User: The target is a four helix bundle protein from Bacteroidota.

Target sequence: MNNEQMSNNIILDKTYSFAVLMVRRSQKLVSEKKEYVLSKQILRSGTSIGANTEEAVGGISKKDFIAKLSIAYKEARETKYWLRILKDTGYISENEFQKYYTQSLILQEAIYKRECQTTKHI

Starting minibinder: MSREEEREENKELLEFLLELLKDYIPDFQPKNKEDDKFAKIIIRALRKSLKQMEEALDDDSDSADSFEGFLARAIIVFRFARREMERRRR

Structure prediction before any mutation:
Amino acid sequence: MNNEQMSNNIILDKTYSFAVLMVRRSQKLVSEKKEYVLSKQILRSGTSIGANTEEAVGGISKKDFIAKLSIAYKEARETKYWLRILKDTGYISENEFQKYYTQSLILQEAIYKRECQTTKHI
Amino acid sequence: MSREEEREENKELLEFLLELLKDYIPDFQPKNKEDDKFAKIIIRALRKSLKQMEEALDDDSDSADSFEGFLARAIIVFRFARREMERRRR
């Protein structure tokens, strides 16, 4: 397995794990807080990070790879926005916020690094 | 999640962050003395944060909460440093 495949495997794994966390958080917002609007927003954006990463890795060109990773990056930014709102409105605790927000930041940096690596080879 | 599972997950996160840092450092090429001084300050801050995270992995108290706090600080410093280094390269 070459370095490119290893880097893709790591980012796929981490974005998938984050997607599962977002699904579970969204389910709790619905069941425990009866919050039905913001829960849908964070579910969509939080799972879209991994979905777009999967599409990037499955794409046939470096241009498509970069475009899909750029979308994944923007979805992580949107997810951080929803997390701040949920914290500031009391729907999630400070500890939950810190956990999810930090992981979102790490994902953004990993995505950015993969984009830069690919851009250098274009 | 058990305390041991949490420590293992935190160790994996630390290793993941270290891999990001390893690949970033070779890309930085300071253009002048002020850029070199900035890079040294940032690298020192990152090393301190990583050491705190490593020590939090070994602490027997509320280490998971301490680790999360140091991780959050480390990633924030890393993002700032990356943006500033890239701005200065241009």

All structures and effects on binding here are computed, not measured. What happens when the binder changes from K to S at position 31?

Advisor: The mutant is a poorer predicted binder than the starting design, which remains the current lead. Binder K31 lies in a loop with no steady target contact, yet with serine there the complex cannot be modelled confidently. The contacts do not explain why.

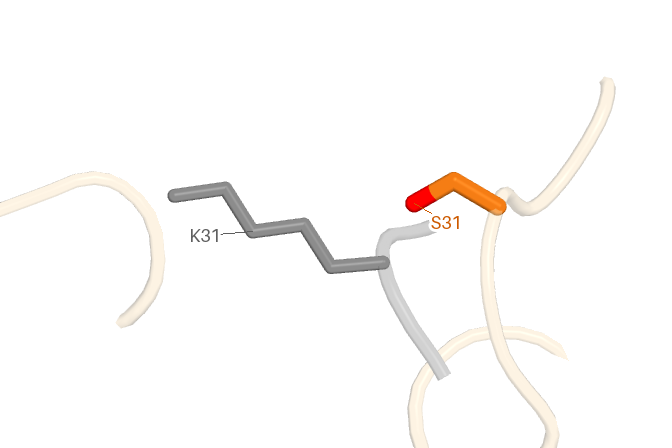
K to S at position 31, overlaid on the earlier pose, with the old side chain gray and the new one orange; target residues, blue in these close-ups, are too distant to appear. Throughout, dashed lines are the polar contacts of just the one model drawn; the text counts only contacts that most of the models share.

User: What about F to Y at position 78 with R to N at position 79?

Advisor: This mutant scores far below the current lead and has no reliable pose. In the binder's third helix, F78 rests against target E109, while R79 packs on target L105 and forms a salt bridge with E109, despite the like charge of target K80 nearby. Asparagine is shorter and neutral, and tyrosine adds a hydroxyl that needs room and a partner. Either could be responsible.

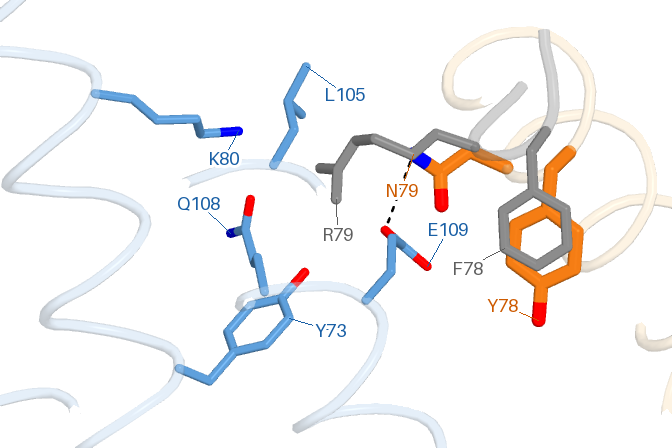
F to Y at position 78 and R to N at position 79, with target Y73, K80, L105, Q108 and E109.

User: And L to Q at position 13 with L to M at position 71?

Advisor: That is a better predicted binder, and it becomes the current lead. In the first helix, Q13 lies against target Q103, where leucine had no steady contact. In the third, M71 keeps leucine's packing on target T102 and I106. Binder A72 also gains contact with T102, and binder R79 a hydrogen bond to target Y73. A polar partner for Q103 and a more flexible hydrophobic side chain could both help, but their effects cannot be separated.

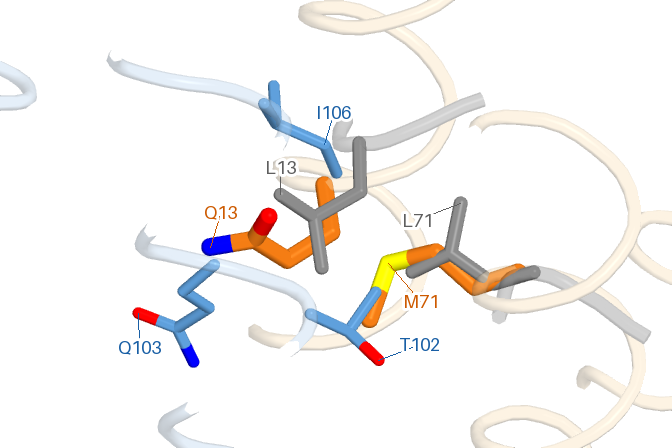
L to Q at position 13 and L to M at position 71, with target T102, Q103 and I106.

User: What does D to E at position 23 do?

Advisor: It scores above the current lead and replaces it. In the first helix, D23 formed a salt bridge with target K113. E23 bridges to target R114 instead, still packing on K113 and adding a backbone hydrogen bond with it. Binder D27 now pairs with K113, and binder Y24 hydrogen-bonds to the backbone of target E109. Binder E19 and L20 lose contacts with K113, as does A72 with target T102. The extra methylene probably lets the two acids cover this positive patch better.

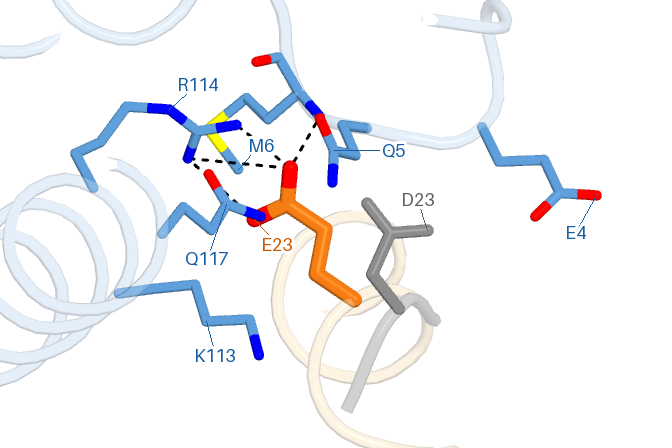
D to E at position 23, with target residues including K113, R114 and Q117.

User: How about E to W at position 86?

Advisor: The result is a poorer predicted binder, so the change is dropped. Late in the third helix, E86 packs against target Y112 and hydrogen-bonds to it, whereas tryptophan finds no steady contact. New contacts from binder E12 to target K14 and from binder I75 to target T102 apparently do not compensate.

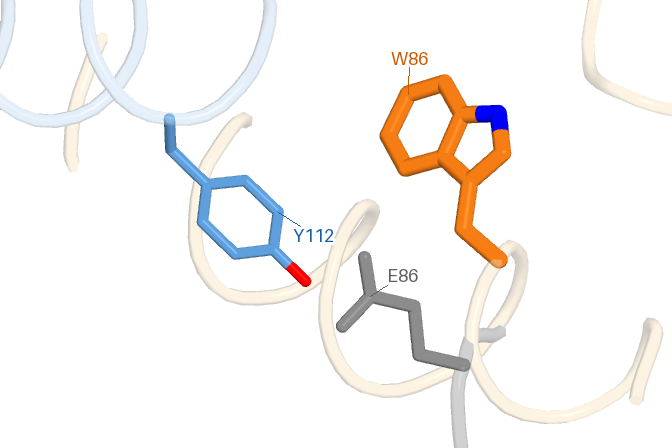
E to W at position 86, with target Y112.

User: And D to Y at position 27 with E to K at position 68?

Advisor: Together they score far below the current lead, with no dependable pose. Binder D27 formed salt bridges with target K113 and K120, which tyrosine cannot do. Binder E68, in the third helix, lay against target K99, where another lysine could be repelled. Both are plausible causes.

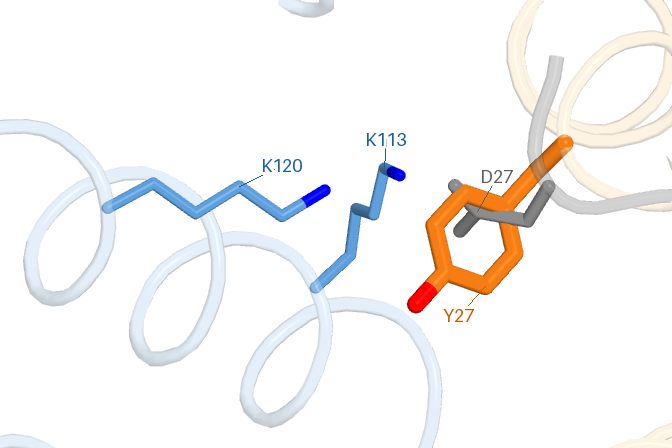
D to Y at position 27, overlaid on the earlier pose, with target K113 and K120.

User: What about F to Y at position 16 with D to E at position 27?

Advisor: Though both changes are conservative, the mutant is a far poorer predicted binder and cannot be placed with confidence. Binder F16, in the first helix, nestles among target I10, I11's neighbour K14, I106, L107 and A110, a largely hydrophobic setting that may not tolerate a hydroxyl. E27 keeps its charge, but its length may disturb the pairing with target K113 and K120. Neither change is isolated.

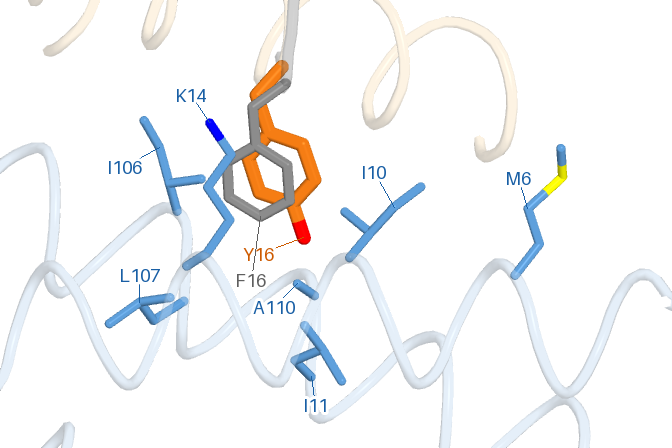
F to Y at position 16, with target residues including I10, K14, I106, L107 and A110.

User: How do E to Q at position 19 and E to T at position 68 fare?

Advisor: They give a better predicted binder, which is now the current lead. Q19, in the first helix, grazes target I10, where glutamate had no steady contact. T68 keeps the contact with target K99 and adds target Q98, while binder loop residue D62 settles against target N95. Compact threonine may fit this edge well, though the gain belongs to the pair.

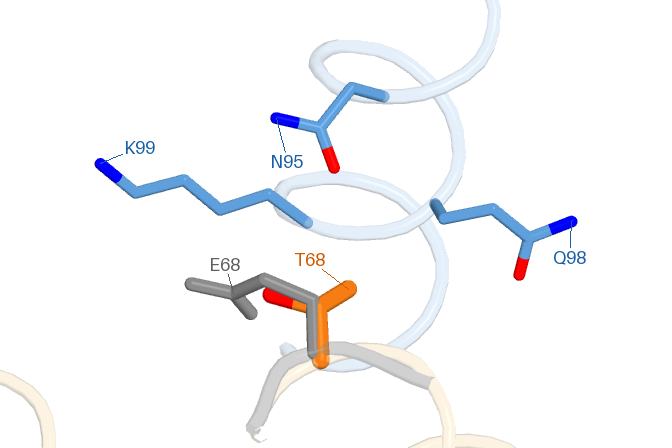
E to T at position 68, with target N95, Q98 and K99.

User: What about D to S at position 27?

Advisor: It scores below the current lead and is not kept. Short, neutral serine loses the salt bridge to target K113, and binder E23 also loses its bridge to target R114. This suggests the aspartate helps hold this end of the first helix against the positive patch.

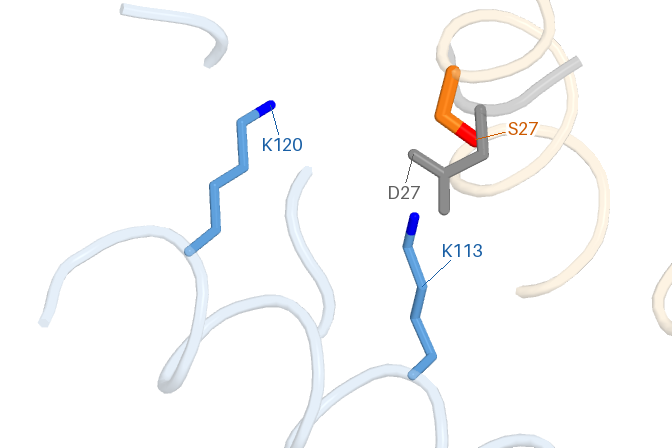
D to S at position 27, with target K113 and K120.

User: And E to M at position 9 with A to H at position 72?

Advisor: The mutant scores about level with the current lead, which stays. In the first helix, M9 trades a salt bridge with target K99 for packing on target L21. In the third, H72 hydrogen-bonds to target T102, which alanine only brushed. The effects may be small or may cancel.

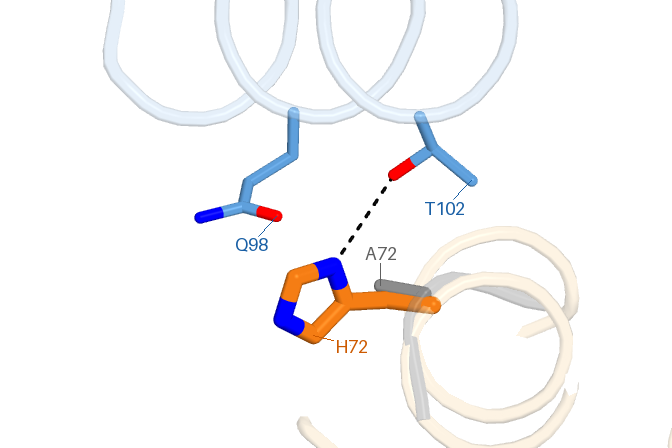
A to H at position 72, with target Q98 and T102.

User: What happens with K to Q at position 40 and R to L at position 82?

Advisor: A far poorer predicted binder results, without a trustworthy pose. Binder K40, in the second helix, had no steady target contact. Binder R82, in the third, formed a salt bridge with target E109 and packed on target Y112. Leucine cannot make that bridge, so it is the likelier cause, though this pair cannot establish that.

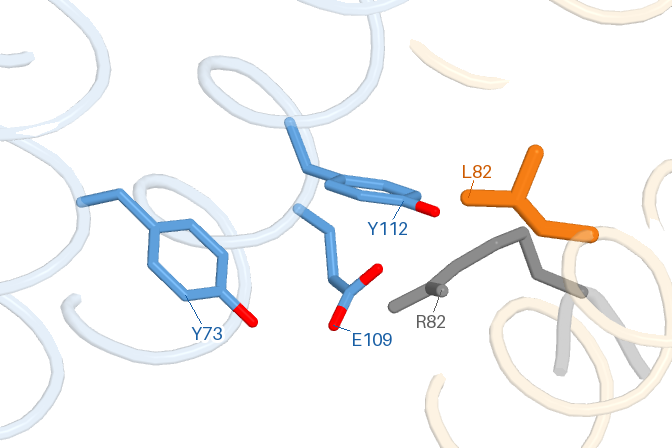
R to L at position 82, with target Y73, E109 and Y112.

User: And A to H at position 72 with R to L at position 82?

Advisor: This also scores far below the current lead, and its pose is uncertain. Binder A72 only skimmed target Q98 and T102, and histidine there was tolerated alongside M9. Suspicion again falls on losing the arginine that pairs with target E109.

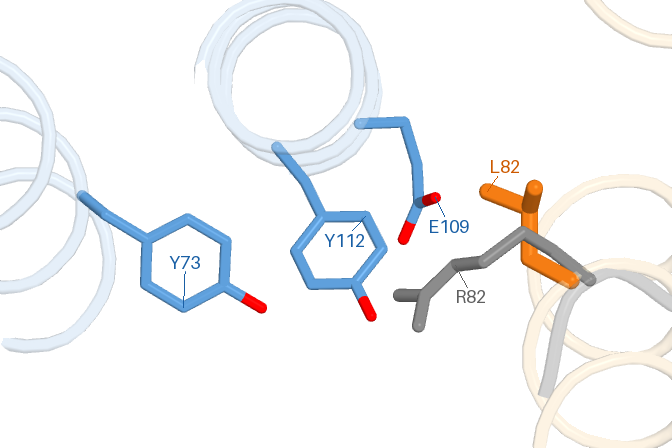
R to L at position 82, overlaid on the earlier pose, with target Y73, E109 and Y112.

User: What does A to D at position 64 do?

Advisor: Predicted binding is essentially unchanged, so the current lead stands. Neither side chain at this loop position holds a steady target contact. Binder D65 gains a hydrogen bond to target N95 as binder D62 lets go of it, and binder R82 adds packing on target E109, all to no clear benefit.

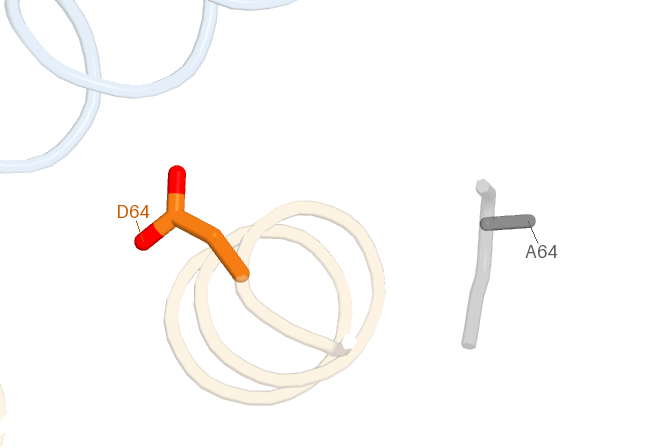
A to D at position 64, with the old binder overlaid on the new pose and no target residue near enough to show.

User: What about I to V at position 43 with A to D at position 64?

Advisor: That scores much the same as the current lead and is not adopted. Position 43, in the second helix, has no steady target contact before or after, nor does position 64. Binder D65 again replaces D62 at target N95, and binder A72 packs on target T102. Losing a methyl group away from the interface seems tolerated.

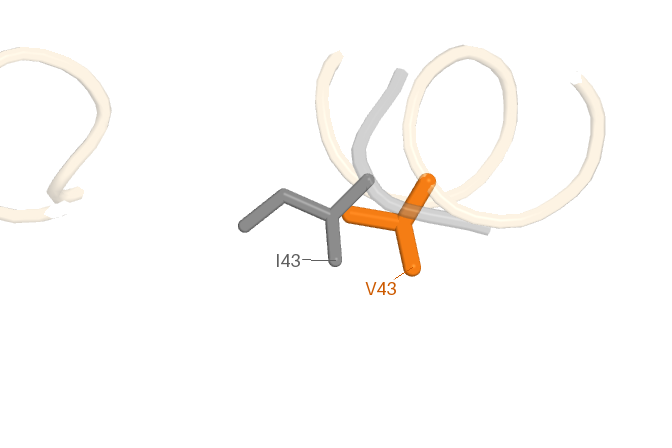
I to V at position 43, with no target residue near enough to show.

User: And A to D at position 64 with A to H at position 72?

Advisor: The mutant is a comparable predicted binder, leaving the current lead in place. Binder H72 packs on target Q98 and T102 and hydrogen-bonds to T102, D64 grazes target K99, and D65 takes over from D62 at target N95. The new hydrogen bond may merely repay the cost of taking histidine out of water.

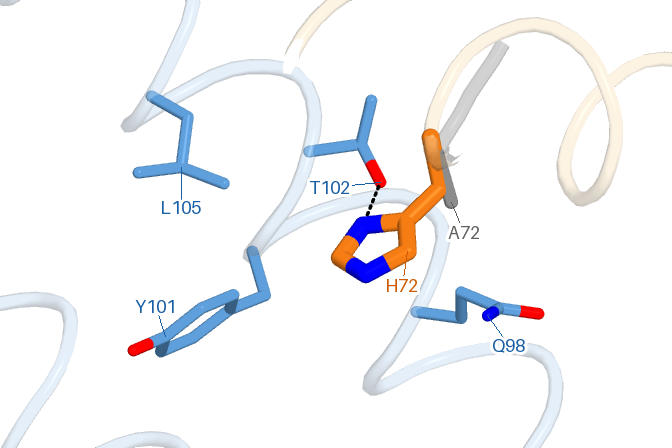
A to H at position 72, with target Q98, Y101, T102 and L105.

User: How does R to L at position 82 fare alone?

Advisor: It is a far poorer predicted binder, with no convincing pose. This change is therefore enough to account for both earlier mutants that contain it. Arginine reaches the carboxylate of target E109 while lying against target Y112, and shorter, uncharged leucine presumably cannot do both jobs.

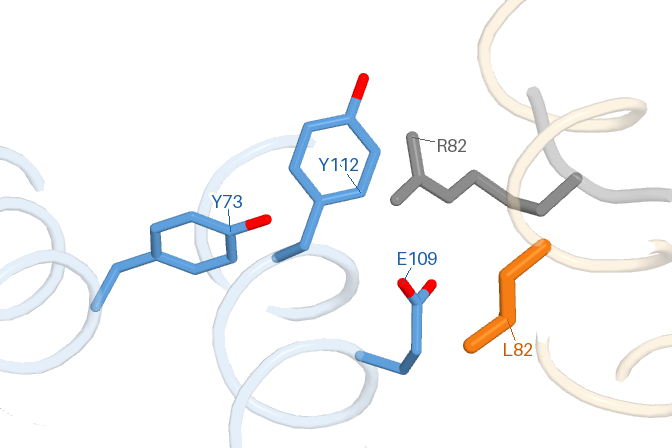
R to L at position 82, overlaid on the earlier pose, with target Y73, E109 and Y112.

User: What about F to I at position 16 with L to R at position 17?

Advisor: The pair scores far below the current lead and leaves the pose unresolved. Isoleucine may not fill the space that the binder's F16 ring occupies among target I10, K14, I106, L107 and A110. Binder L17 only brushed target I106, but arginine brings a charge beside that hydrophobic patch. Either could do the damage.

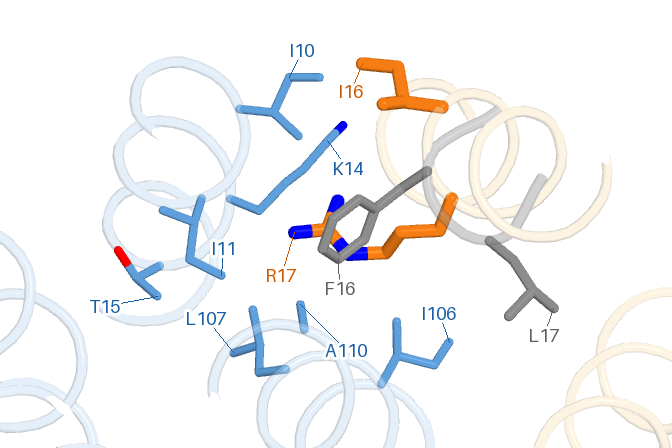
F to I at position 16 and L to R at position 17, overlaid on the earlier pose, with target residues including I10, K14, I106, L107 and A110.

User: And E to M at position 12 with D to Y at position 60?

Advisor: This is a much poorer predicted binder that cannot be positioned reliably. Binder E12, in the first helix, lightly touched target K14, and loop residue D60 just reached target N95. Both acids become neutral, but such faint contacts do not explain so large a drop.

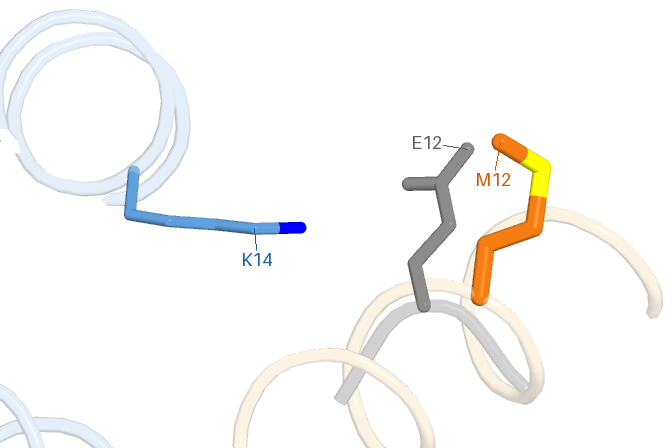
E to M at position 12, overlaid on the earlier pose, with target K14.

User: What does R to D at position 83 do?

Advisor: The mutant scores far below the current lead and is discarded. Neither side chain at this third-helix position steadily contacts the target, although binder E86 loses its packing on target Y112. Reversing the charge one turn from E86 may unsettle the helix, but the contacts leave the size of the effect unexplained.

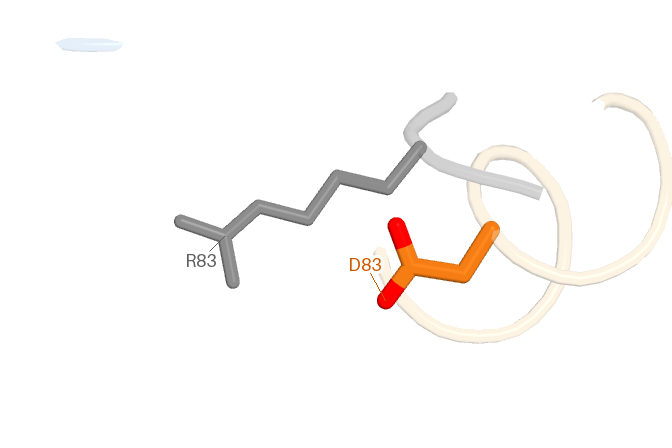
R to D at position 83, with no target residue near enough to show.

User: Which design is best overall, and what does this target want from a binder?

Advisor: The best is the current lead, a far better predicted binder than the start, with a confidently modelled interface. It carries L to Q at position 13, E to Q at position 19, D to E at position 23, E to T at position 68 and L to M at position 71.

Its sequence: MSREEEREENKEQLEFLLQLLKEYIPDFQPKNKEDDKFAKIIIRALRKSLKQMEEALDDDSDSADSFTGFMARAIIVFRFARREMERRRR

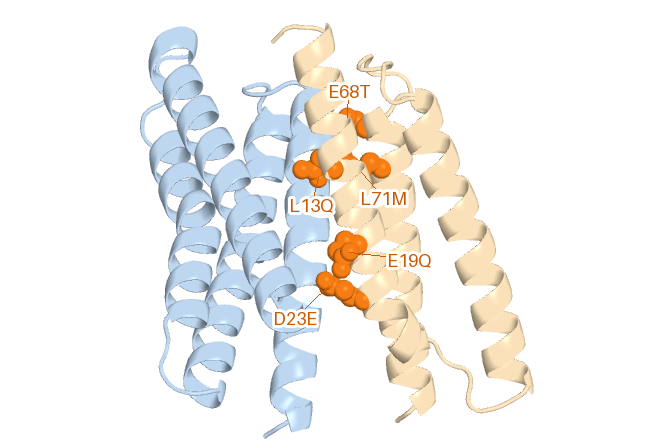
The whole final complex, with the target pale blue, the binder pale orange and the side chains that differ from the start as orange spheres.

The predictions favor a binder whose first and third helices present a hydrophobic centre flanked by complementary charges. Binder F16, L20, M71 and I75 cover the target surface around I10, L105, I106, L107 and A110. Both mutants that replace F16 score far lower, though each carries another change.

On one flank, the predictions favor glutamate at binder position 23 and aspartate at 27, facing target R114 and K113. Target E109 is met by binder F78, R79 and R82, with the clearest evidence for arginine at 82, and target Y112 prefers binder E86 to tryptophan. Neutral polar Q13 and T68 appear to suit target Q103, Q98 and K99, although each arrives in a pair.

The tested changes at binder positions 9, 43, 64 and 72 make little predicted difference. The predictions argue against removing the charges at 27, 82 or 86, and against assuming that a residue without target contacts is free to change, as binder K31 and R83 show.